Changing side chains on a minibinder against cofilin

Target, fungal cofilin: MLDNPVLIEPVSRSGVTVNDEALTAFNELKLGRKTKYIIFALNDSKTEIVVSSTSNSESYDDFLADLPENDCRYAIYDFEYETASGEGKRSKIVFYTWSPDTAPIRPKMVYASSKDSLRRALTGISADIQGTDFSEVAYDTILEKVSRGAGSH

Starting binder, 92 residues: SVEPFRGMSEGELRRLLRRLIRMARGLMAELRGLGELTNEDRAAIKLVKEVRREPDLTLIERVARMDFLVFKLRELVREARRRKAAAEGAAQ

The site centered on cofilin's helical residues I105, R106, K108, M109, A112 and S113. The binder covered them with its second and third helices and the loop between, while binder E40, K46, E50 and E61 formed salt bridges with cofilin K115, D101, K108 and R106, respectively. Every structure and effect on binding described here was computed by a model, not measured. Each variant was built on the best design so far and compared with it, and all changes are to the binder.

The first variant, R19→V, N39→W and L57→E, was predicted to be strongly deleterious. It gave no reliable pose. R19 and N39 had only grazed cofilin, but loop residue L57 had packed against its R106. Losing that nonpolar contact may have mattered, though the changes were not tested separately.

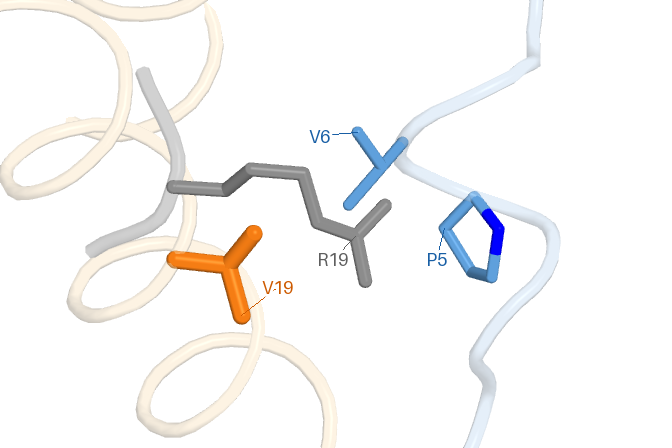
R19→V near cofilin P5 and V6, with the old side chain gray, the new one orange and the target's residues blue. These views use one predicted model apiece and draw its polar contacts as dashes; the text follows the consensus of the predictions, so the two can differ.

Combining S1→N, N39→D and F68→Y was computed to be very unfavorable, again without a dependable pose. Of the three, only F68, on the third helix, had made firm contact, lying against cofilin A112 and S113. A tyrosine hydroxyl might fit poorly there.

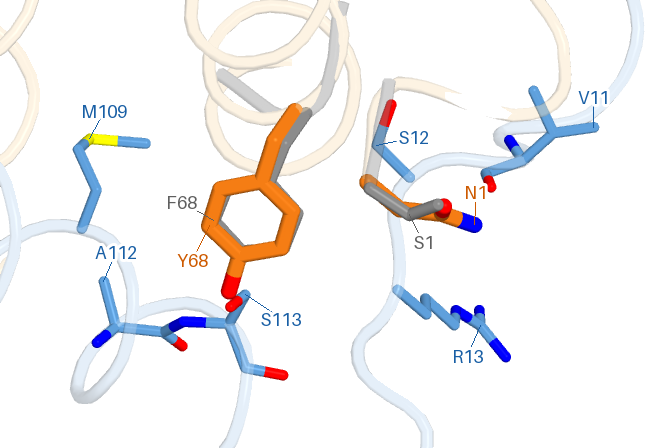
F68→Y and S1→N laid onto the earlier pose, near cofilin S12, A112 and S113.

M23→F with D41→E was predicted to be beneficial, and both were carried forward. On the first helix, F23 reached cofilin P5, where methionine had made no steady contact. Position 41 stayed clear of the target. Aromatic rings pack well on proline, but neither change could be credited alone.

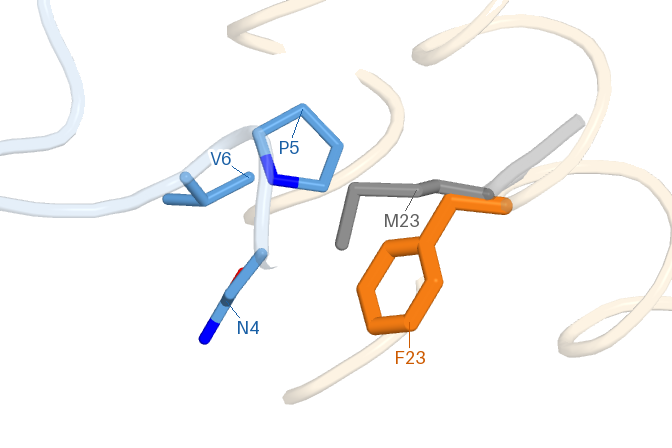
M23→F beside cofilin N4, P5 and V6.

F68→R was predicted to destabilize the complex severely. The model could no longer place the binder with confidence. The phenyl ring had rested on cofilin S12, A112 and S113, small residues that offer no countercharge to an arginine.

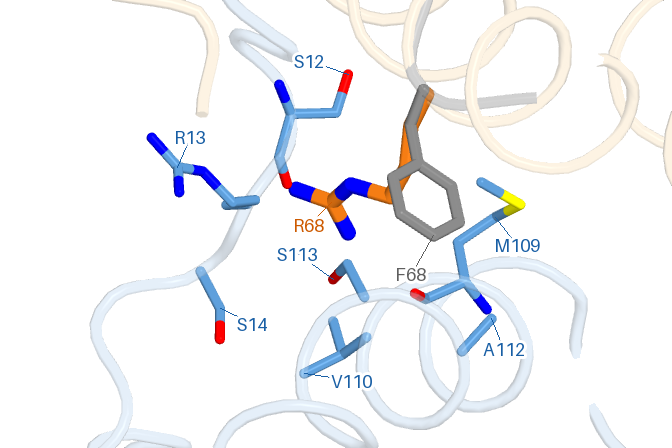
F68→R laid onto the earlier pose, near cofilin S12, A112 and S113.

For L47→E, the predicted effect was very harmful, and no trustworthy pose emerged. This second-helix leucine had packed on cofilin K108 and M109. Although a nearby lysine might seem to invite an acid, the position probably needed nonpolar contact with the methionine and the lysine's hydrocarbon stem.

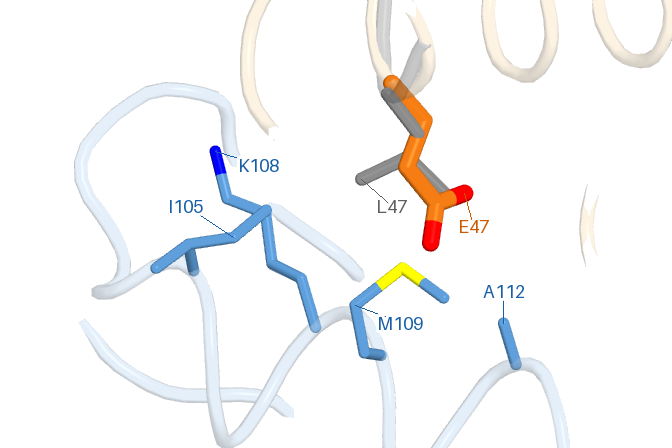
L47→E laid onto the earlier pose, near cofilin K108 and M109.

Together, K46→N, L57→H and R74→Q were computed to be highly unfavorable. The pose was uncertain. Asparagine could not reproduce the salt bridge from K46 to cofilin D101 and might not reach its hydrogen-bond partner T132, while histidine put a polar ring where L57 had packed on R106. Either loss could have contributed, whereas R74 had held no steady contact.

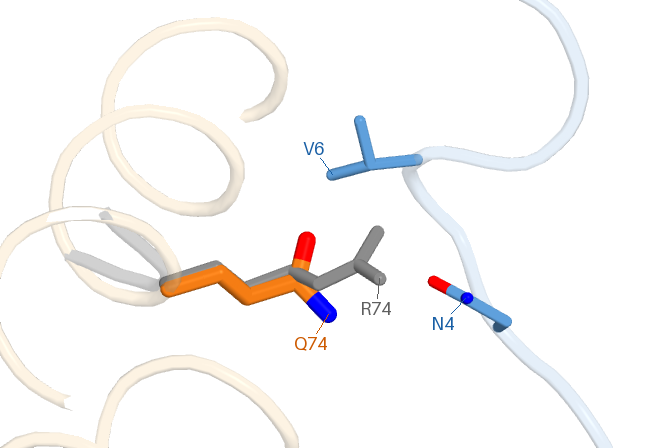
R74→Q laid onto the earlier pose, near cofilin N4 and V6.

The variant with R19→K, F68→Y and R74→N was predicted to be strongly deleterious. Y68 still packed on cofilin A112 and S113 and hydrogen-bonded to the A112 backbone, and N74 reached V6. However, position 68 no longer packed on S12, and K19 lacked the salt bridge that R19 had by then formed with cofilin D3. A new hydrogen bond did not guarantee a better design.

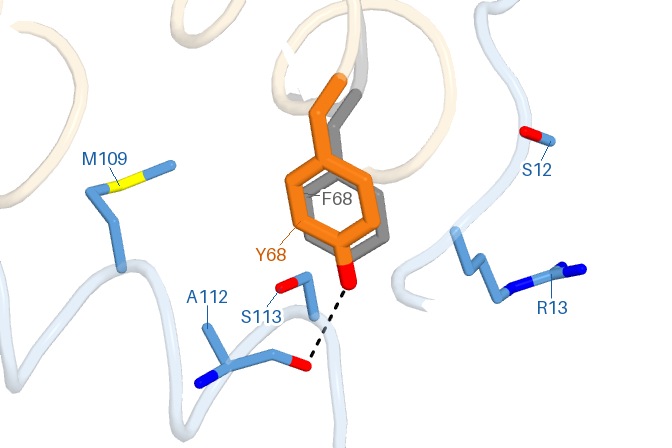
F68→Y beside cofilin S12, A112 and S113.

F23→Q, E36→P and D56→S were jointly predicted to be helpful and joined the best design so far. Q23 gave up the contact with cofilin P5, which was evidently dispensable. Loop position 36 stayed off the target, and S56 kept the backbone hydrogen bond to cofilin R106. These contacts did not explain the gain.

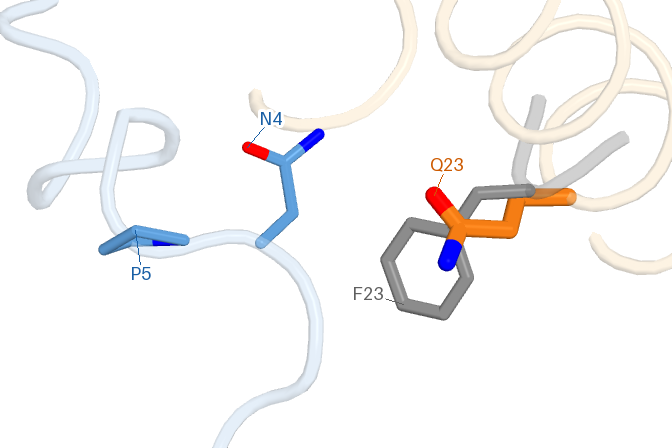
F23→Q near cofilin N4 and P5.

R65→Y, on the third helix, was predicted to stabilize the complex greatly and was kept. Arginine had packed on cofilin M109 and, in the starting design, had lain close to the like charge of R106. Tyrosine packed on both, and binder K46 gained packing on T132. A neutral aromatic ring probably suited this spot because it could lie against methionine and arginine without repulsion.

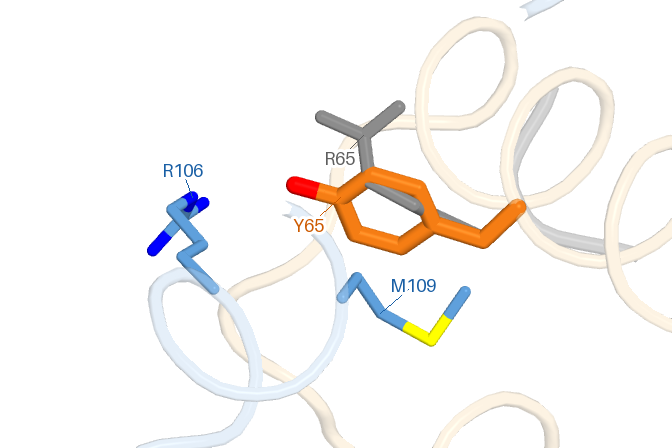
R65→Y beside cofilin R106 and M109.

F68→L was computed to be unfavorable. Leucine packed on cofilin S12, M109 and S113, but lost phenylalanine's contact with A112 and the backbone hydrogen bond to S12. Being hydrophobic was apparently not enough, and the flat ring's shape seemed to matter.

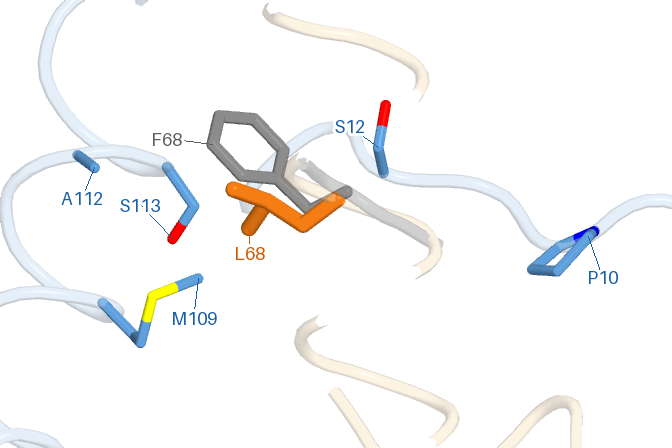
F68→L near cofilin S12, M109, A112 and S113.

The combination F5→I, L47→Y and D67→K was predicted to be harmful. I5 was peripheral, Y47 retained packing on cofilin K108 and M109, and K67 met P10. The pose shifted, with binder N39 gaining a hydrogen bond to the Q130 backbone, F71 reaching S12, and K46 losing its packing on T132. The bulkier Y47 may have displaced the helix, but it was not tested alone.

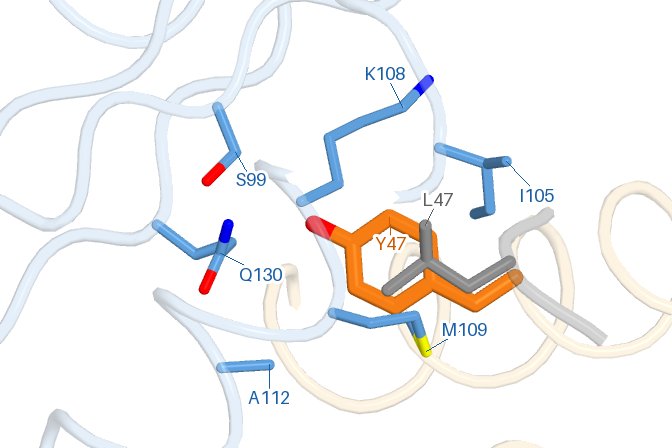
L47→Y among cofilin I105, K108, M109 and A112.

L69→F was predicted to destabilize the complex. This third-helix position still packed on cofilin M109, but binder L47 lost that contact and V51 lost both I105 and M109. The larger ring seemed to crowd its neighbors off the hydrophobic patch.

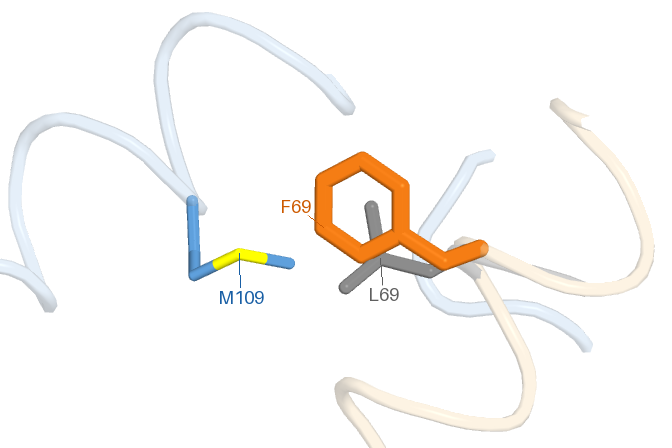
L69→F beside cofilin M109.

With F71→I, the predicted effect was neutral, and the best design so far stood. Farther along the third helix, F71 had packed on cofilin E9, whereas isoleucine only brushed R13. As the pose shifted, binder F68 gained R13 and M109 while K46 lost its packing on T132, perhaps an even trade.

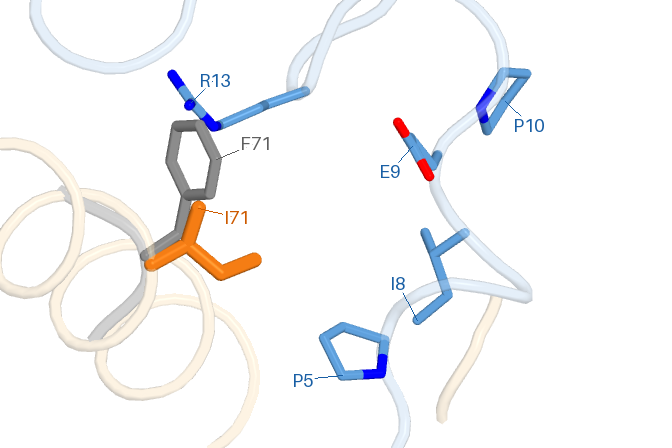
F71→I near cofilin E9, P10 and R13.

E54→M was predicted to be harmless but brought no gain, and was not kept. The loop glutamate had packed on cofilin I105, which methionine hardly reached. A more hydrophobic side chain did not make a closer contact at this edge.

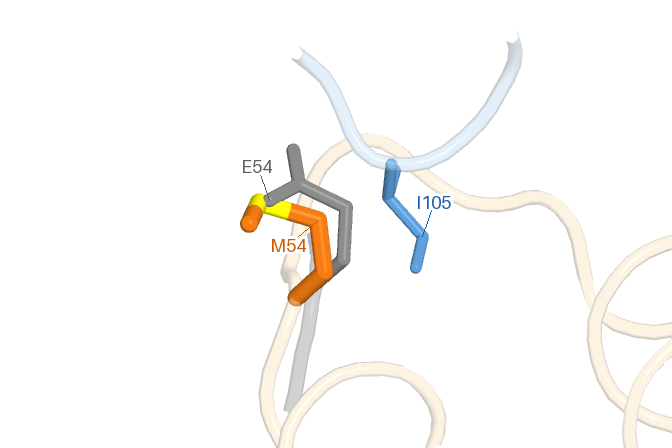
E54→M beside cofilin I105.

A64→L, F71→Y and R74→Y together were computed to be neutral and were left out. L64 packed on cofilin S12 and made a backbone hydrogen bond with it, Y71 spread across I8, E9 and P10, and Y74 packed on I8. Extra contact with cofilin's N-terminal stretch apparently added little.

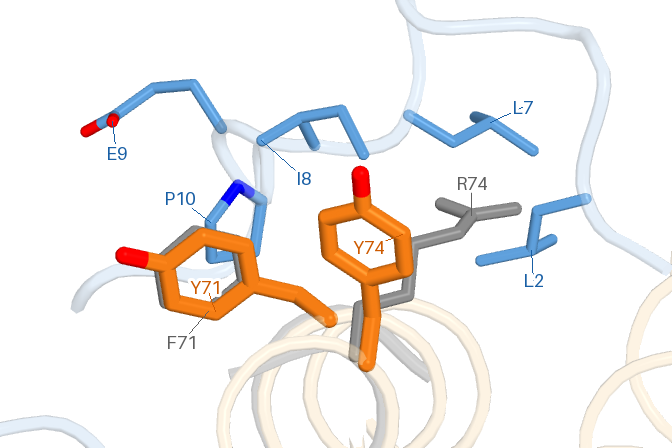
F71→Y and R74→Y along cofilin I8, E9 and P10.

F71→L was predicted neither to stabilize nor to destabilize the complex, and was not adopted. Leucine packed on cofilin R13 instead of E9, suggesting that this position had no essential partner.

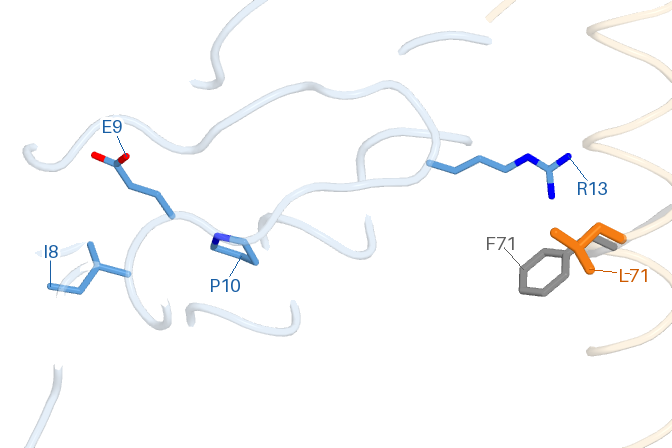
F71→L near cofilin E9 and R13.

K46→Y, D67→I and L69→W were predicted to be highly deleterious as a set. Y46 packed on cofilin D101, but the salt bridge and the contacts with T132 were gone. I67 remained marginal, and W69 lay on M109 and A112. The pose moved, separating binder V51 from I105 and Y65 from R106. Both the lost charge pair and crowding like that inferred for F69 were plausible causes.

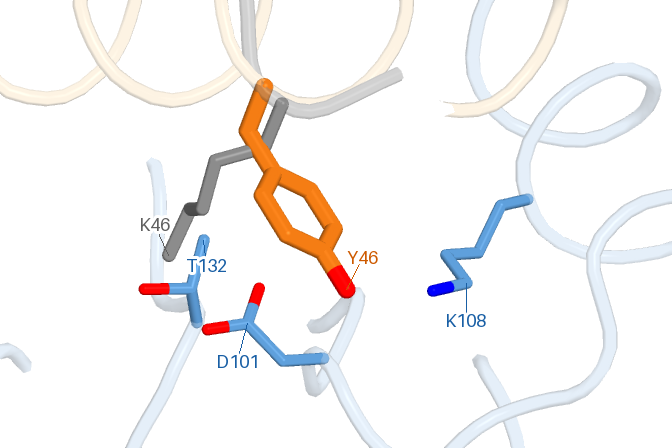
K46→Y near cofilin D101, K108 and T132.

The best design overall was the variant that introduced R65→Y. It carried M23→Q, E36→P, D41→E, D56→S and R65→Y, and its confidently modelled complex was predicted to be far more favorable than the starting one.

Final binder: SVEPFRGMSEGELRRLLRRLIRQARGLMAELRGLGPLTNEERAAIKLVKEVRREPSLTLIERVAYMDFLVFKLRELVREARRRKAAAEGAAQ

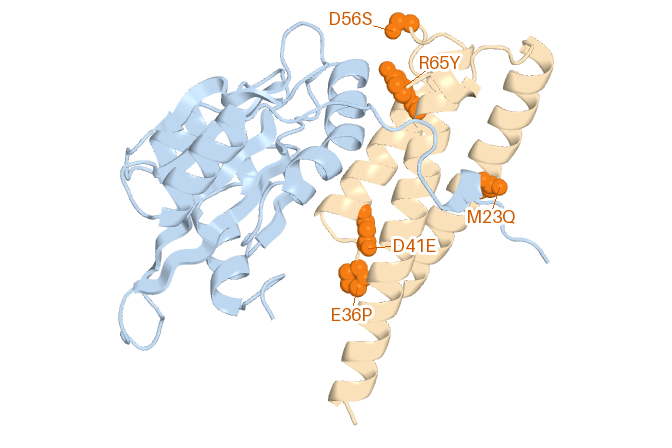
The final complex, with cofilin pale blue, the binder pale orange and side chains that differ from the start as orange spheres.

Against this site, the predictions favored a closely fitted nonpolar cover for cofilin I105, M109 and the stem of K108, supplied by binder L47, V51 and L69. They favored tyrosine over arginine at 65, against cofilin R106 and M109, and phenylalanine at 68, over A112 and S113. Around this core, the best design retained L57 against I105 and R106, a lysine at 46 for D101 and T132, and glutamates at 40, 50 and 61 for K115, K108 and R106, although none of these was tested alone.

The predictions argued against charge at binder positions 47 and 68, leucine at 68, and added bulk at 69. Tyrosine at 47 or 68 and replacements of K46 or L57 were also disfavored, but only in combination with other changes. Positions 54 and 71 tolerated the substitutions tried, and additional packing along cofilin I8 to S12 brought no predicted benefit.